Mutating a minibinder against a PPOX class F420-dependent oxidoreductase

The target is a PPOX class F420-dependent oxidoreductase from Chloroflexota.

Target sequence: MSGSPKPFVGLERQEYMSLTTFRKTGVPVSTPVWFAQAENRLYVLTDKKSGKVKRIRNNSAVTVAPCTSSGKLLGSAVEAQVRILPPEEESAAVRALNKKYSWKKKVFELMLVLQRSKRQNIYLEIVER

Starting binder sequence: MSKREIILKILRKNIKEVKKENSKKLKIKKFIDALKIIEEVSENGDSDFSDRLALIVVDDLFD

Structure prediction before any mutation:
């Protein structure tokens, strides 16, 4: 029986969240990201080679907080745990992000094609800790 | 002003110029040139910032 019926309540109706990951030294690094919530999970699309992914591979404990596109915080940070999704488990993340961002996600993807980007898209799954 | 703040300011200005441009051919060229700013940030190893820049471009294109 779940004792936490509303994880991530502060993220409802928010377009961005500040995802804070930590360097080996413990120094926090915060980045505004798109996210989509499905059930008790958050999903994030990012670049496999990004600094946040490198930090997550070393330390999967993160915090999330609602923010503006500029990164100004709109609410309290929530402690969470992140997992990098293997390709065979990405479908829920893809559907959730497509549903939330719709045409904006299509434009973002077109920009990657126009850049002939070598970006390798991966999805993160984030759960409350 | 930090380097990130300078880059963001330049990118947002370039996107405003893309939106003002009436020539389809020149509009596309200006847009591709603006995207090169994002590519340079990524190639310099600051891919968290390049991801953020891409999201800002999408938002600015749609006002």

All structures and binding effects described here are computed, not measured.

1. What happens when the starting binder takes K3E, R52Q and L55Q together? K3 makes no lasting contact, R52 meets the target's P32 and S70, and L55 lies against its Y16, V33, W34 and F108. Computed binding goes up, and this mutant becomes the working design. Q55 hydrogen-bonds to the target's W34 backbone and, through its own backbone, to Y16. Q52 bonds to the target's S69 backbone, and the binder's R12 also reaches S69. These polar links may help, but no single mutation can be credited.

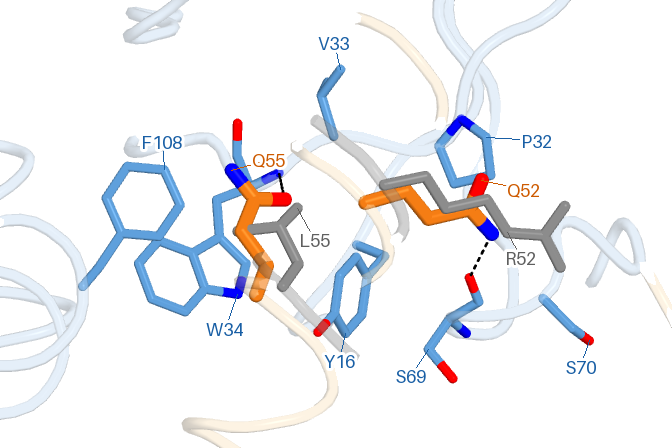
L55Q and R52Q near the target's Y16, W34, S69 and F108, with old side chains gray, new ones orange and target residues blue. Only one of the repeated predictions is pictured each time, with dashes for its possible hydrogen bonds; the text goes by what most predictions agree on, which may be fewer bonds.

2. How does the binder respond to E39K, Q55F and D59L? E39 grazes the target's Q115, Q55 bonds to its Y16 and W34, and D59 bonds to both while forming a salt bridge with its K104. The combination is predicted to be neutral and is not kept. F55 and L59 rest against those aromatic rings, and K39 bonds to the Q115 backbone. The new contacts may roughly offset the polar ones surrendered.

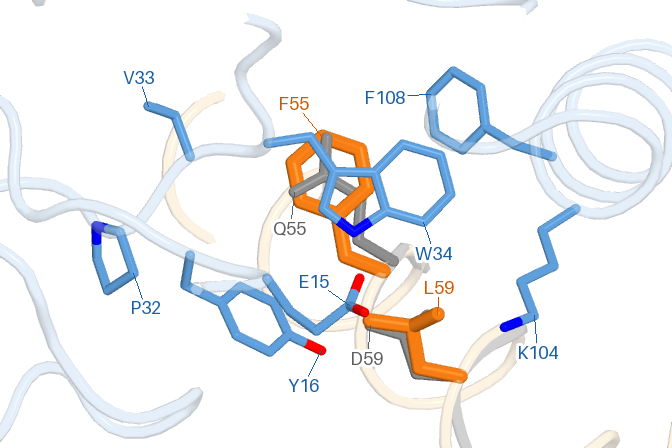
Q55F and D59L beside the target's E15, Y16, W34, K104 and F108.

3. What if E39K is paired with V57I? The binder's E39 only brushes the target's Q115, while V57 sits against its M111. Computed binding holds steady, so the working design stands. K39 makes a hydrogen bond to Q115 through its backbone, and I57 meets M111 just as valine does, suggesting that the extra carbon finds little to do.

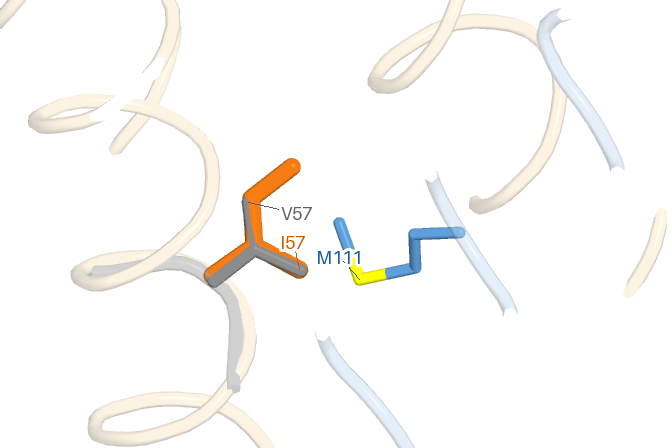
V57I next to the target's M111.

4. What do D48S and I56Y do? The binder's D48 forms salt bridges with the target's K52 and R55, bonds to the K52 backbone and touches T31. I56 lies against the target's S69. Computed binding goes down sharply, and the mutant is dropped. No reliable bound arrangement emerges. Serine cannot supply the charge that pairs with K52 and R55, a plausible cause, though the bulky tyrosine could also contribute.

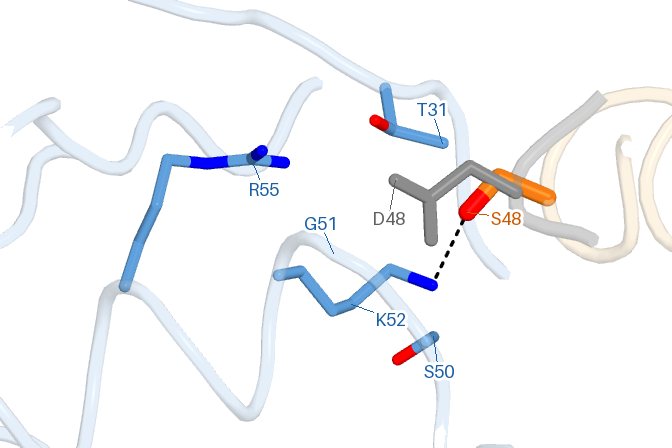
D48S with the target's T31, G51, K52 and R55.

5. What does F31A do to a binder whose F31 ring rests on the target's M111? It is predicted to be neutral and is not adopted. A31 has no persistent contact with the target, and there are small rearrangements elsewhere. The ring seems dispensable, perhaps because the binder's L35 and V57 also cover M111.

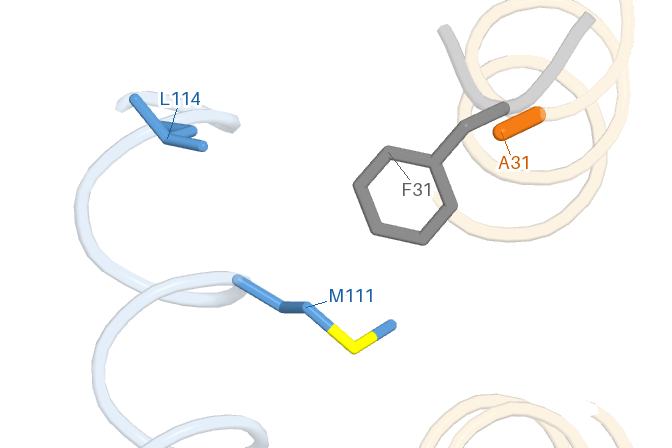
F31A near the target's M111 and L114.

6. How does D48H fare alone? The binder's aspartate here pairs with the target's K52 and R55. The mutation is predicted to be strongly deleterious and is discarded. The model again finds no dependable placement for the binder. Histidine is larger and usually uncharged, so together with the serine mutant this suggests that the positive patch needs a compact, negative partner.

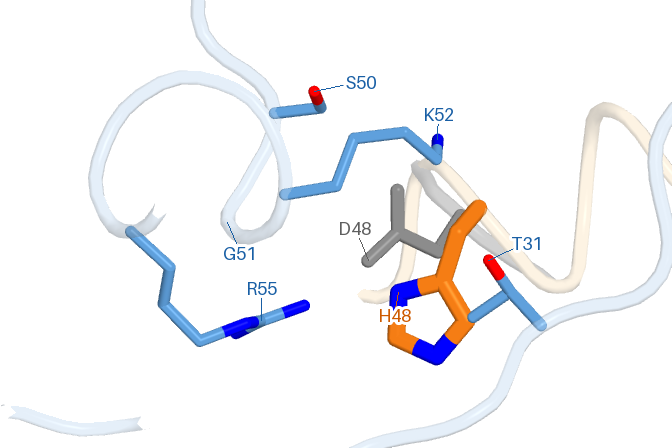
D48H with the target's T31, G51, K52 and R55.

7. What about F31V, which puts a branched side chain in place of the ring touching the target's M111? Computed binding is essentially unchanged, as is the working design. Like alanine, V31 keeps no regular contact, reinforcing the inference that this binder position contributes little.

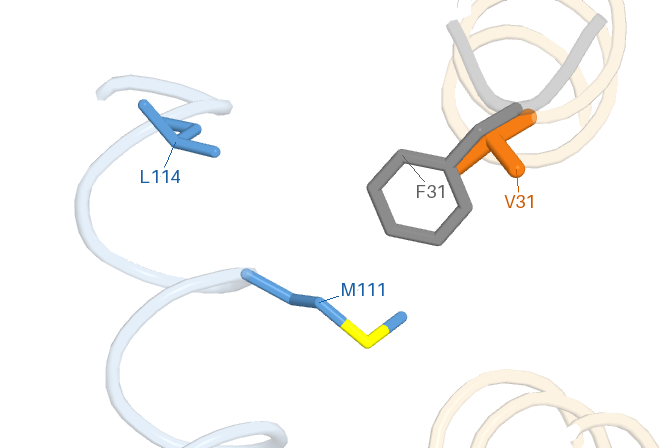
F31V near the target's M111 and L114.

8. What follows from I38D with S47A? The binder's I38 skims the target's M111 and Q115, and S47 hydrogen-bonds to its D47. Computed binding goes down steeply, and neither mutation is kept. D38 has no lasting target contact, while A47 touches the target's D47 and S50. These modest differences hardly explain so large a drop. A charge replacing isoleucine might disturb the binder's own helix packing, but the mutations are not tested separately.

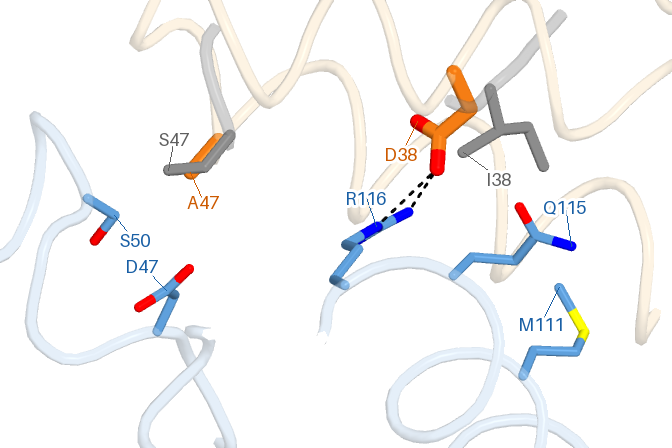
S47A and I38D with the target's D47, S50, M111 and Q115.

9. Where does E39K lead when combined with Q55E? The binder's E39 is at the fringe of the target's Q115, and Q55 bonds to its Y16 and W34 while touching F108. The pair is predicted to be beneficial and enters the working design. K39 lies against Q115 and hydrogen-bonds with it, and E55 preserves the bonds to Y16 and W34. A carboxylate may be a better acceptor for the W34 backbone. Earlier mutants containing E39K are neutral, which hints at a role for E55 without isolating it.

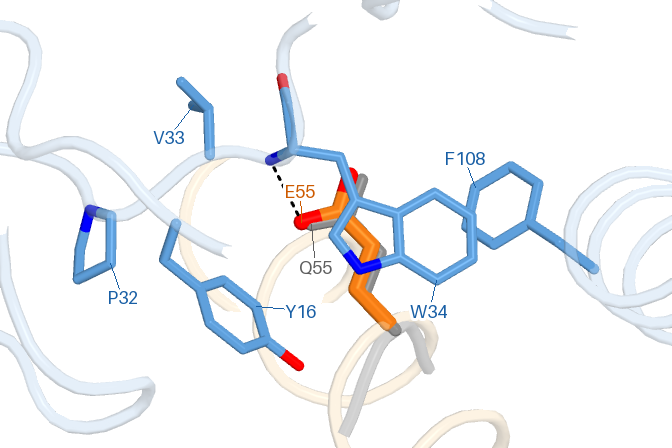
Q55E among the target's Y16, P32, V33, W34 and F108.

10. What is the effect of K39R with D48F? The binder's K39 bonds to the target's Q115, and D48 sits against its G51 and K52, with salt bridges to K52 and R55. This mutant is predicted to be highly deleterious and is set aside. It yields no trustworthy complex. Losing the aspartate is the likelier cause, since D48H alone has a similar effect, and K39R cannot be judged separately.

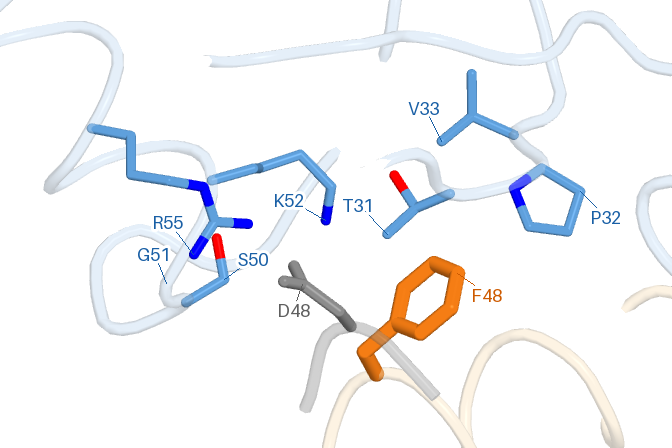
D48F with the target's T31, G51, K52 and R55.

11. How does K39Y compare with a lysine that both touches and hydrogen-bonds to the target's Q115? Computed binding goes down, so K39 stays. Y39 makes only glancing contact with Q115, and the hydrogen bonds disappear. The flexible lysine probably reaches the target's backbone carbonyl more easily than a rigid ring can.

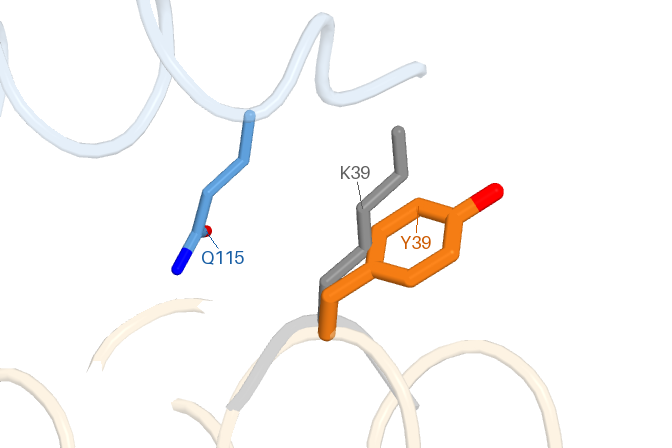
K39Y beside the target's Q115.

12. What comes of K39E together with D59N? The binder's K39 bonds to the target's Q115. D59 bonds to the target's Y16 and W34 and pairs with K104, though it sits near the similarly charged E15. The pair is predicted to be deleterious and is not retained. E39 scarcely reaches Q115, while N59 bonds to E15 and Y16 but loses the salt bridge. Easing the repulsion apparently fails to repay the losses, and either mutation could be responsible.

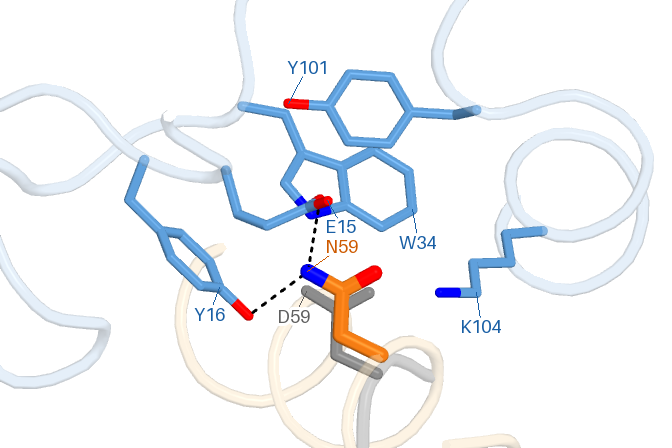
D59N among the target's E15, Y16, W34 and K104.

13. What happens with V58F, where the binder's valine nestles among the target's W34, K104, V107, F108 and M111? Computed binding goes down drastically, and valine remains. No convincing bound structure is obtained. The pocket is probably already full, so a phenyl ring would push the binder's third helix away from the target.

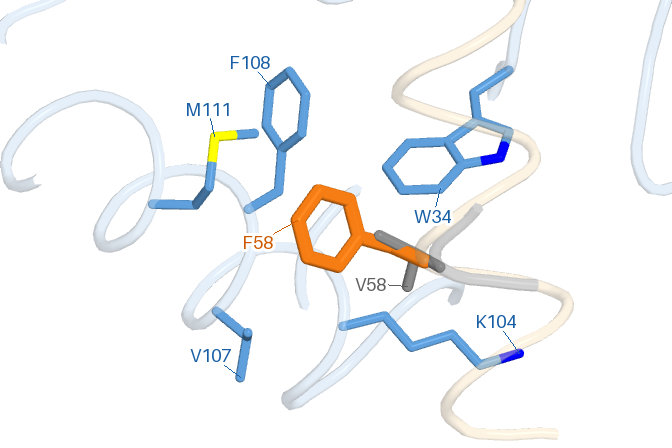
V58F among the target's W34, K104, V107, F108 and M111.

14. What does R12M do in the binder's first helix, where arginine hydrogen-bonds to the target's S69? It is predicted to be deleterious and is left out. M12 only just reaches S69, and the binder's K39 also loses its bonds to the target's Q115. Methionine cannot donate a hydrogen bond, but the distant change suggests that a shift in the binder's seating may matter too.

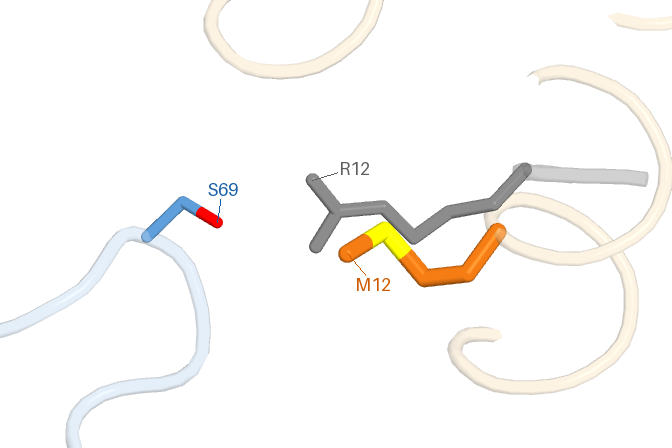
R12M beside the target's S69.

15. What if A54G removes the binder's methyl group that presses on the target's F108? Computed binding goes up, and G54 joins the working design. It makes only faint contact with the target's F108 and M111, and the binder's K39 loses the bond made by its own backbone. The contacts do not explain the gain. Glycine usually destabilizes a helix, but here it may let the helix settle more comfortably against F108.

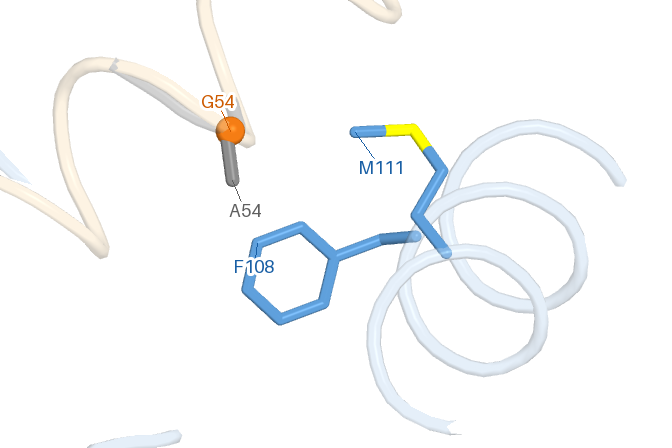
A54G near the target's F108 and M111.

16. How does S47L fare, given that the binder's serine now rests against the target's D47 and S50? It is predicted to be beneficial and is carried forward. L47 lies along the target's K49 and S50, plausibly covering the hydrocarbon part of the lysine. The binder's R12 loses its bond to the target's S69, so that bond appears not to be essential. Serine is evidently replaceable too, which casts more suspicion on I38D in mutant 8.

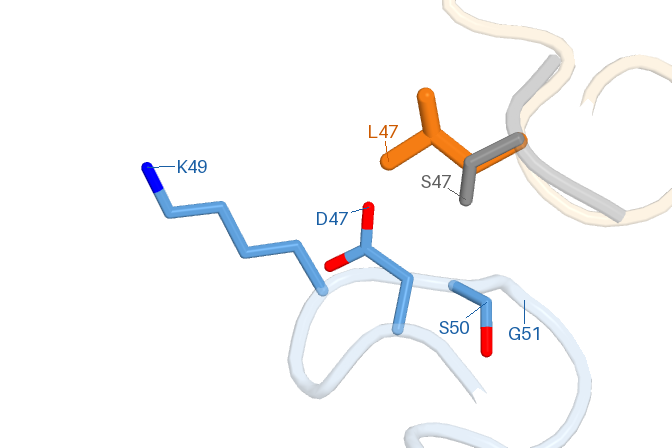
S47L with the target's D47, K49, S50 and G51.

Mutant 16 is the best design overall, with a confidently modelled interface and far better predicted binding than the start. It carries K3E, E39K, S47L, R52Q, A54G and L55E.

Final binder sequence: MSEREIILKILRKNIKEVKKENSKKLKIKKFIDALKIIKEVSENGDLDFSDQLGEIVVDDLFD

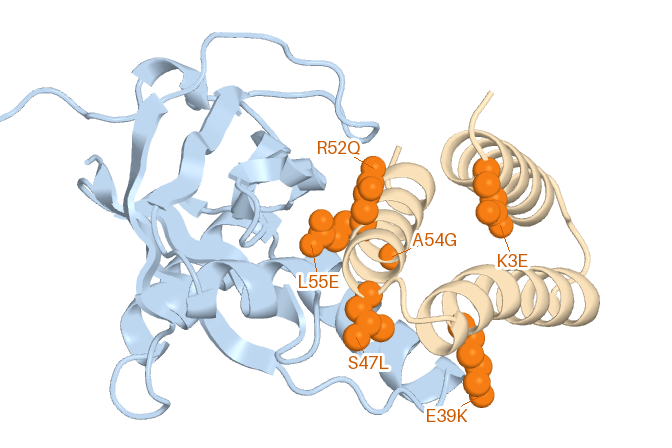
The final complex, with the target pale blue, the binder pale orange and side chains that differ from the start as orange spheres.

So what does this target want from a binder? The predictions favor an interface carried by the binder's third helix, with aspartate at 48 facing the target's K52 and R55, and a compact hydrophobic side chain at 58 beside its W34 and F108. They also favor glycine at 54 and leucine at 47. Glutamine at 52 and glutamate at 55, both bonding to the target's backbone, belong to the favored design, although neither is tested alone. The binder's D59 pairs with the target's K104, but its individual worth is unresolved. The binder's D51, beside the target's T46 and R119, and F62, against its W103 and V107, are never varied.

On the other helices, the predictions favor lysine at 39 for the target's Q115 backbone and arginine over methionine at 12, while position 31 tolerates smaller side chains. They weigh most heavily against removing the charge at 48 or putting a bulky ring at 58 and, with less certainty, against placing an acid at 38.